Interviewer: The target is a YdbL family protein from Algihabitans: MPMTRRIFLRRSAGTAATLTVGFLVGGTLLAGGPGAALAQSAEDLKRRGLAGENLNGFLVARDSSVNARVNAINAERSEVYRQRAAQQGVDAATIGQIYAREIIEASPAGTWYQSSGGQWVQK

The starting minibinder is: QETAIERRLRLHDKSLPSVLDKSIAAFKARGDTDSAAELERLRAGGAPPSELWKALRRLMLPGYSPQ

Modelled complex:
């Protein structure tokens, strides 16, 4: 069966990177993949007020019960920031700061975010 | 058009000067003088923070371009 050599799996490598990017901008990608589950989890946490966004592109737990989920989402985000930072020749923190505004803009109404002073502000 | 949330973010966002400096330096270091000049022109021309952030997103995140 020559179809298995058609690189039906090659779409997955590029798709995985794309899903990670879609995850960070708050858009929900319903195509399967690990990043899709984490993106849905971040949106749920924000809708429920259990986590909010900061200006560095990371989620911050508002309730300690969600610390593990927040940590997992941030680990994925951190990897994307490092990859984009290498592409652009800047540090990962710079990439996160540029993404942060887009993530907050794309987040659901009522999402909490932290100002640069650490105060919580609601969308 | 700038939203109320963007106005509040502008008042509290202290990272823009540093992000601009680092991004301009990175463009220059890899020979992308057009992108560096675009950011320098916007800053020198007094572009508001919302336009500077939009330019940074467009130039630094090239697979991600909401219109």
């Amino acid at each position: 069966m020559p179809m298995t050599r058609r690189i039906f799996l090659r779409r997955s490598a590029g798709t995985a990177a794309t899903l990670t990017v879609g995850f960070l901008v708050g858009g929900t990608l319903l195509a399967g993949g690990p990043g899709a589950a984490l993106a849905q989890s971040a949106e749920d946490l924000k809708r429920r007020g259990l986590a909010g966004e900061n200006l560095n592109g990371f989620l911050v737990a508002r309730d300690s019960s969600v610390n593990a989920r927040v940590n997992a989402i941030n680990a994925e985000r951190s990897e994307v920031y490092r990859q984009r930072a290498a592409q652009q020749g800047v540090d990962a923190a710079t990439i996160g700061q540029i993404y942060a505004r887009e993530i907050i803009e794309a987040s659901p109404a009522g999402t909490w975010y932290q100002s640069s002073g650490g105060q919580w502000v609601q969308k | 058009q700038e939203t109320a949330i963007e106005r509040r973010l502008r008042l509290h966002d202290k990272s823009l000067p540093s992000v601009l400096d680092k991004s301009i330096a990175a463009f220059k270091a890899r020979g992308d003088t057009d992108s560096a000049a675009e950011l320098e022109r916007l800053r020198a021309g007094g572009a508001p923070p919302s336009e500077l952030w939009k330019a940074l997103r467009r130039l630094m995140l090239p697979g991600y371009s909401p219109q």

Designer: Every structure and binding outcome here is predicted by computation rather than measured.

Interviewer: The first candidate is L56K. The binder's L56, in helix 3, rests against target I98. Is this variant predicted to be the better binder?

Designer: No, it is predicted to be far worse, so the starting design remains our reference, the best so far. No reliable bound arrangement emerges. The likely reason is that a charged lysine makes a poor partner for the hydrophobic I98.

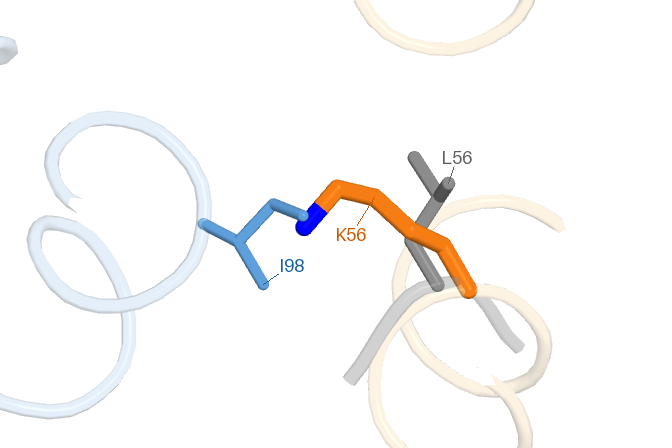
L56K laid onto the earlier design's pose beside target I98, with the old side chain gray, the new one orange and target residues blue. The close-ups each come from a single predicted structure, whose polar contacts are dashed; the discussion ignores those that don't recur across predictions.

Interviewer: The binder's K14, in helix 1, grazes target S116, and its W53, in helix 3, lies against target I98 and R101. Imagine a version differing only by K14H+W53Y. How would its affinity compare?

Designer: Predicted affinity is roughly unchanged, and the reference stays. H14 makes a backbone hydrogen bond to S116, while Y53 keeps R101 but loses I98. The mutations may offset each other, or both may matter little.

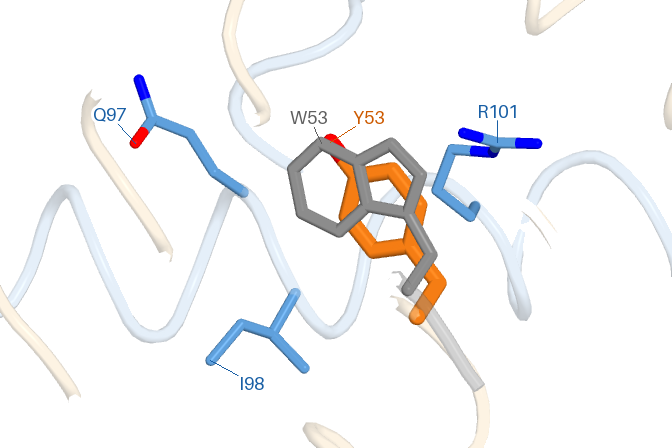
W53Y with target Q97, I98 and R101.

Interviewer: The binder's K22, in helix 1, forms a salt bridge with target D91, and its R57, in helix 3, forms one with target E102. Would you expect K22I+R57L to loosen the hold?

Designer: Yes, the predicted hold loosens greatly, and the binder cannot be placed with confidence. Replacing the partners of two acidic residues with hydrophobic side chains is a plausible cause, though neither mutation can be blamed alone.

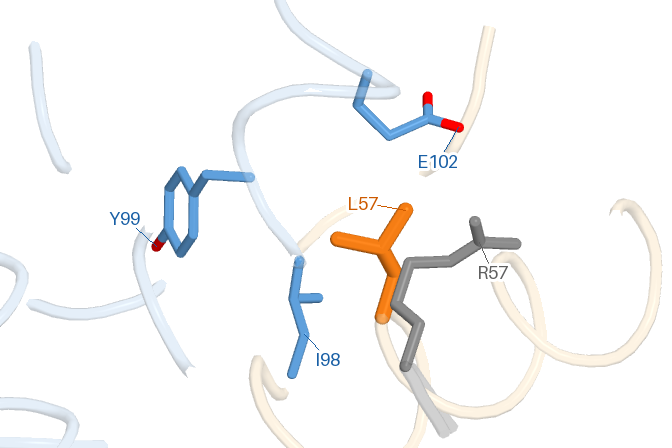
R57L with target I98, Y99 and E102.

Interviewer: K22L+L56M changes the lysine paired with target D91 and the leucine against target I98. Does it bind more tightly than the reference?

Designer: No, much less tightly in the prediction. L22 only skims target V90 and T94, and M56 hardly reaches I98. The binder's M60 and L61 lose I98 too, so the cost probably combines a missing salt bridge with a loosened hydrophobic cluster.

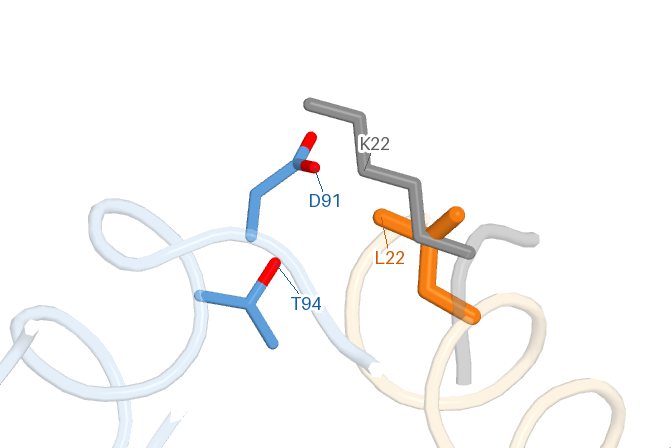
K22L with target D91 and T94.

Interviewer: In binder helix 1, I5 sits against target Y113 and K123, while A26 lightly brushes target Q88, G89 and V90. Is I5V+A26N predicted to be the better binder?

Designer: No, far worse. N26 contacts G89 and V90 and hydrogen-bonds to the G89 backbone, while V5 keeps only K123. The binder's L9 also loses Y113, although its R8 picks that residue up. Helix 1 may sit less well, but these mixed changes give no clear explanation.

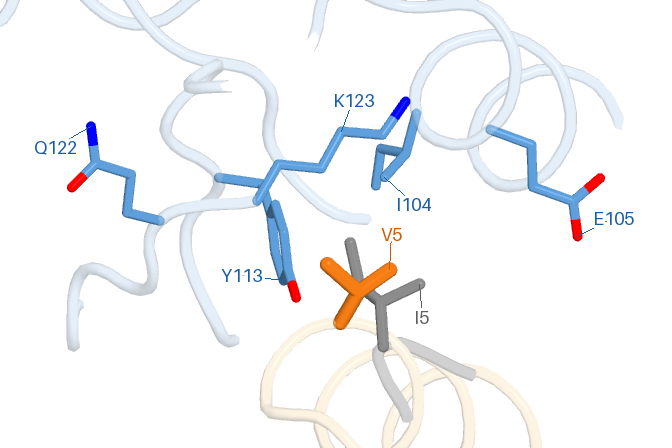
I5V with target I104, E105, Y113, Q122 and K123.

Interviewer: Suppose the only difference is W53M, replacing the tryptophan against target I98 and R101. How would affinity compare?

Designer: It is predicted to be comparable, and the mutation is not kept. M53 holds both contacts, and the binder's H12 gains a hydrogen bond to target Y113. A flexible hydrophobic side chain apparently does this job about as well as a large ring.

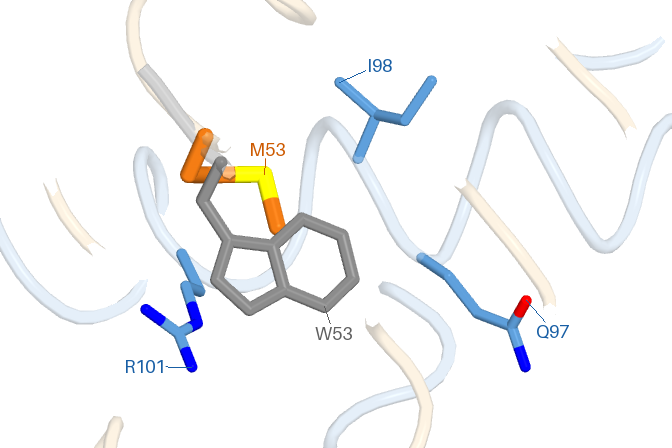
W53M with target Q97, I98 and R101.

Interviewer: The binder's S23, in helix 1, has only glancing contact with target V90, T94 and I98. Would you expect S23D to loosen the hold?

Designer: Yes, it is predicted to loosen severely, leaving no trustworthy bound structure. Aspartate would bring a charge beside a largely nonpolar patch, probably giving up water with nothing to compensate. Even a position with little contact can restrict what fits.

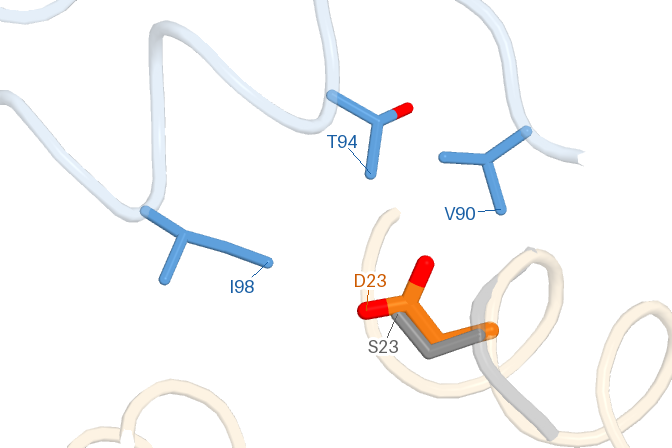
S23D laid onto the earlier design's pose, with target V90, T94 and I98.

Interviewer: Further along that helix, F27 just reaches target Q88. Does F27L bind more tightly than the reference?

Designer: No, less tightly, as modelled. L27 has no lasting contact with the target, though the binder's A26 gains one with target V90. So faint a lost contact explains little; the ring may also support the binder's own fold.

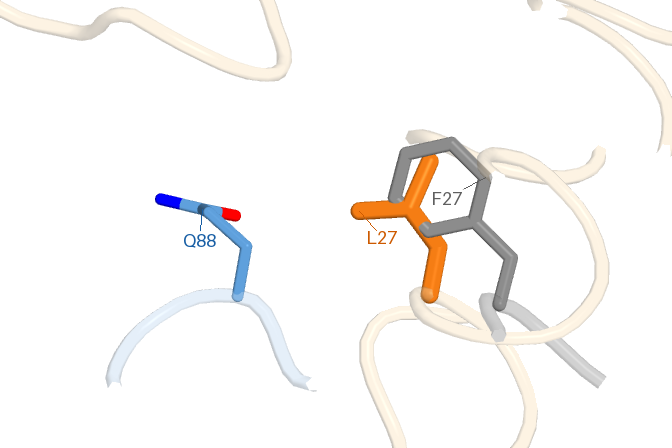
F27L with target Q88.

Interviewer: R57N replaces the arginine that lies along target E102 and pairs with its charge. Is this candidate predicted to be better?

Designer: No, it is predicted to be comparable, so the reference keeps R57. N57 still touches E102 without the salt bridge, which suggests that bridge is dispensable. The earlier K22I+R57L loss may therefore come from changing K22, or from leucine in particular at 57.

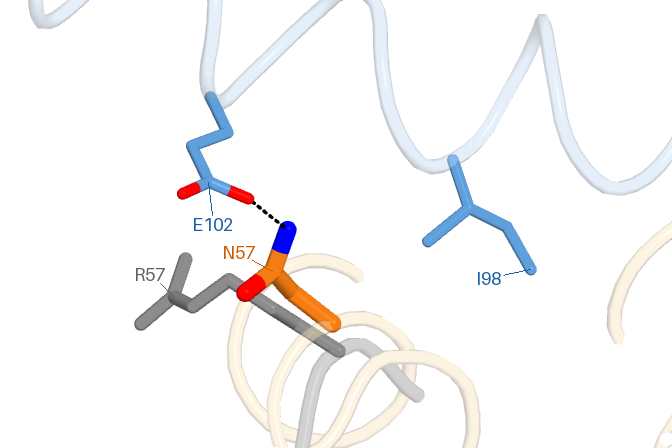
R57N with target I98 and E102.

Interviewer: The binder's H12, in helix 1, leans on target S115 and makes a backbone hydrogen bond to target S116. With H12Q alone, how would affinity compare?

Designer: Predicted affinity is higher, and this becomes the reference. Q12 keeps the S116 bond and gives up S115, while the binder's P62 gains a backbone hydrogen bond to target R84. The flexible glutamine may let the binder settle better, though its own contacts do not explain the gain.

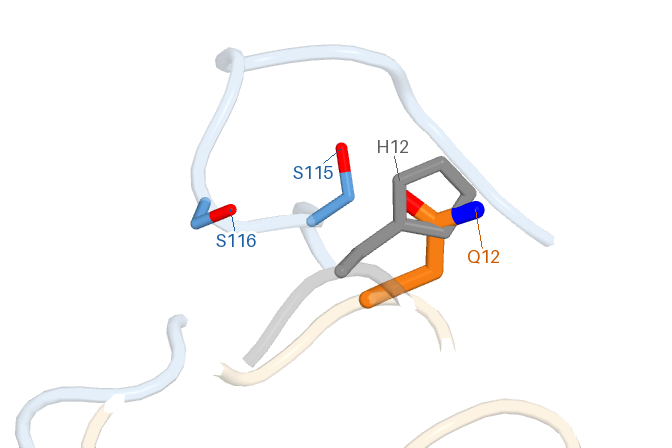
H12Q with target S115 and S116.

Interviewer: In the binder's tail loop, L61 nestles against target I95, I98 and Y99, while S65 has no consistent contact. Would you expect L61R+S65E to loosen the hold?

Designer: Yes, the computed hold is far weaker. R61 trades those contacts for a salt bridge with target E102, and E65 finds no regular partner. The binder's P62 also loses its bond to target R84. A charge pair seems a poor substitute for the leucine's hydrophobic fit, although the two mutations are not separated.

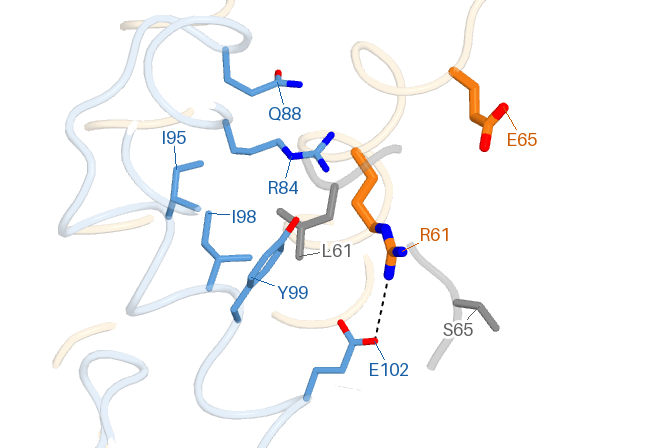
L61R+S65E with target R84, I95, I98, Y99 and E102.

Interviewer: Neither L11 in binder helix 1 nor S50 in helix 3 consistently touches the target. Does L11E+S50D bind more tightly than the reference?

Designer: Yes, it is predicted to bind more tightly, and both mutations join H12Q in the reference. D50 forms a salt bridge with target R101, and E11 brushes target L55 and S116. The binder shifts: its I5 and L9 leave target Y113, while its R8 gains a backbone hydrogen bond there, contact with target I104 and a salt bridge with target E105. Better charge pairing is a likely reason, but the credit belongs to the pair.

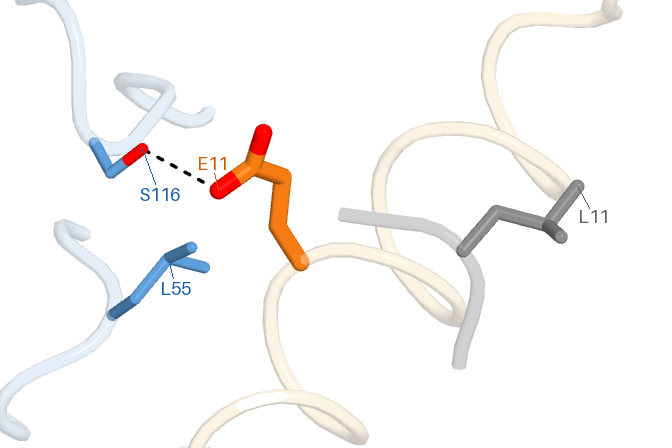
L11E with target L55 and S116, the old binder laid onto the new pose.

Interviewer: The binder's L59, in helix 3, only grazes target Q88. Is L59A predicted to be the better binder?

Designer: No, it is predicted to be far worse. A59 still grazes Q88, but the pose moves, and the binder's R8 loses its bonds to target E105 and Y113. The leucine's bulk may brace the binder's helices, positioning residues far from itself.

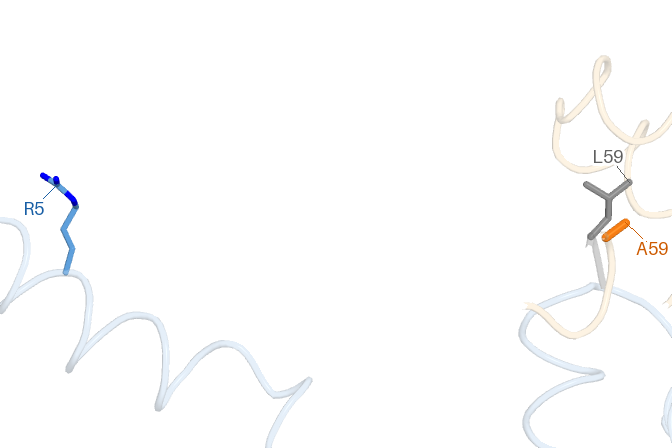
L59A with target R5.

Interviewer: Imagine only F27Q, replacing the ring at the edge of target Q88. How would affinity compare?

Designer: Modelled affinity is lower than the reference's. Q27 makes no stable contact with the target. Since both leucine and glutamine fall short here, the ring's size or shape probably matters, perhaps within the binder itself.

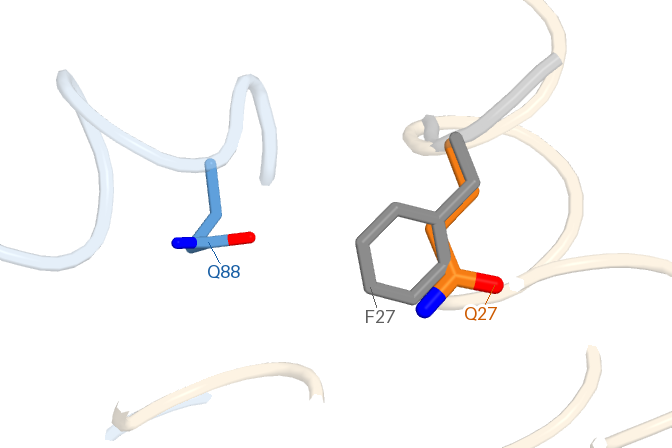
F27Q with target Q88.

Interviewer: The binder's R57 pairs with target E102, and its loop residue Y64 lies across target V25, Y99 and E102. Would you expect R57E+Y64L to loosen the hold?

Designer: Yes, it is expected to loosen. E57 touches target I98 but puts a negative charge near E102, and L64 retains only a slight touch on Y99. Repulsion, which the neutral asparagine at 57 avoids, and the missing ring could each contribute.

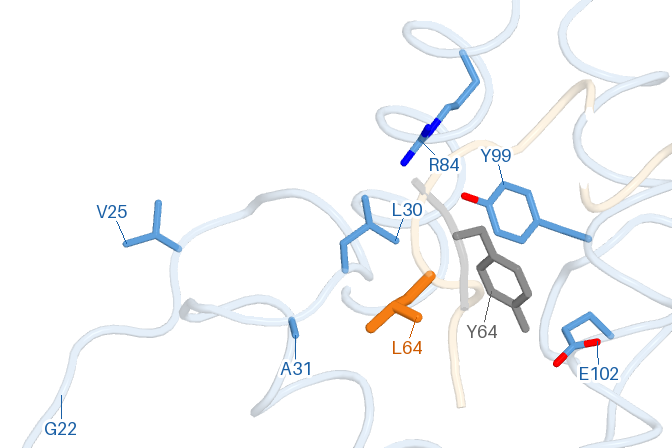
Y64L with target V25, R84, Y99 and E102.

Interviewer: In the current reference, the binder's Q12 rests against target L55 and R101. Does Q12I bind more tightly?

Designer: No, less tightly, by prediction. I12 keeps both contacts, but the binder's R8 loses its salt bridge with target E105. Isoleucine branches close to the backbone and may nudge this stretch of helix out of its preferred position.

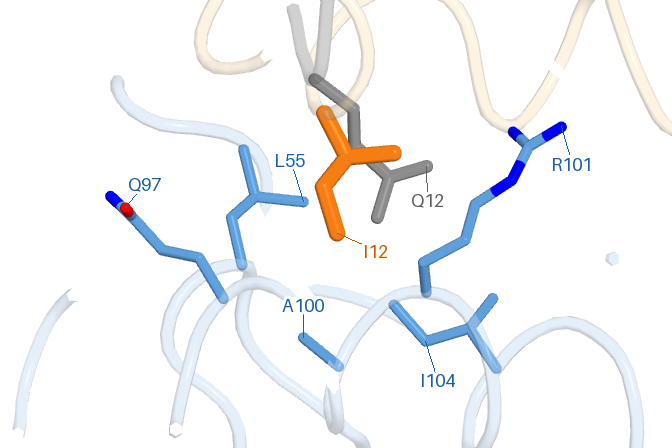
Q12I with target L55, Q97, A100, R101 and I104.

Interviewer: The binder's L61 now contacts target R84, I95, I98 and Y99, and its Y64 contacts target V25, Y99 and E102. Is L61F+Y64F predicted to be better?

Designer: No, far worse. F61 keeps the same partners, but F64 only skims Y99 and E102. The binder also loses the bonds from its R8 to target E105 and Y113, and from its P62 to R84. Extra bulk at 61, the missing hydroxyl at 64, or both may unseat it.

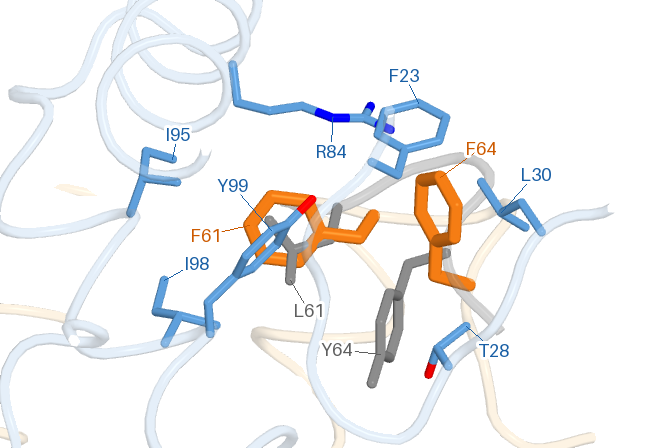
L61F+Y64F with target F23, R84, I95, I98 and Y99.

Interviewer: Picture Q12D alone, replacing the glutamine against target L55 and R101. How would affinity compare?

Designer: Predicted affinity is lower. D12 hydrogen-bonds to the backbone and side chain of target S116, but the binder shifts and its R8 loses target I104, E105 and Y113. The new local bonds apparently do not repay that loss.

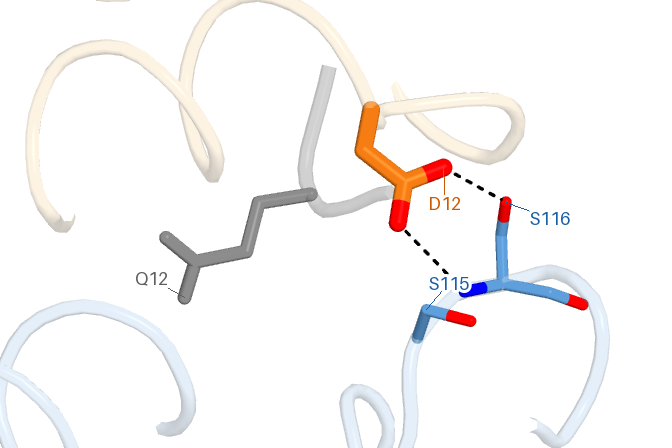
Q12D with target S115 and S116, the old binder laid onto the new pose.

Interviewer: Which design comes out best overall?

Designer: The one carrying L11E+H12Q+S50D. It is predicted to bind far better than the start, with a confidently modelled interface. Its sequence is: QETAIERRLREQDKSLPSVLDKSIAAFKARGDTDSAAELERLRAGGAPPDELWKALRRLMLPGYSPQ

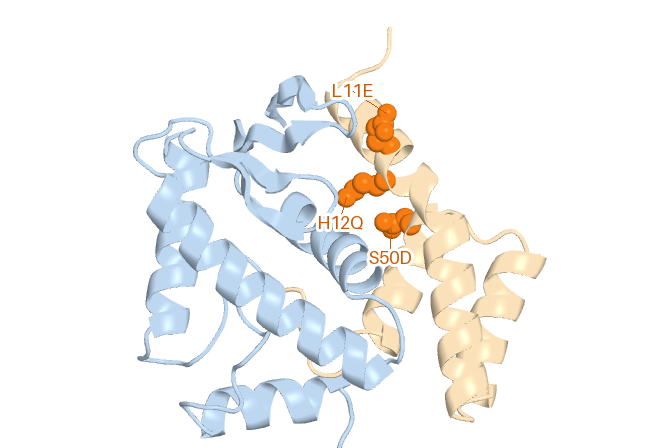
The whole final complex, with the target pale blue, the binder pale orange and the side chains that differ from the start as orange spheres.

Interviewer: What does this target want from a binder?

Designer: The predictions favor a hydrophobic cluster around target I98, supplied by the binder's V19, W53, L56, M60 and L61. Position 53 also accepts methionine, while leucine remains the choice at 56 and 61, with tyrosine nearby at 64.

Around that cluster, they favor complementary charges: binder K22 with target D91, binder R8 with target E105, and binder D13 and D50 with target R101, where D50 is supported only together with E11. The binder's R30 adds hydrogen bonding to target Q88. Glutamine does best of the residues tried at binder position 12, and 57 can be arginine or asparagine.

They disfavor charge facing the nonpolar patch, as with S23D and L56K, and probably also L61R or an acid beside target E102. They argue against shrinking the binder's F27 or L59, however little those touch the target, and against gaining local contacts at the expense of the bonds made by the binder's R8.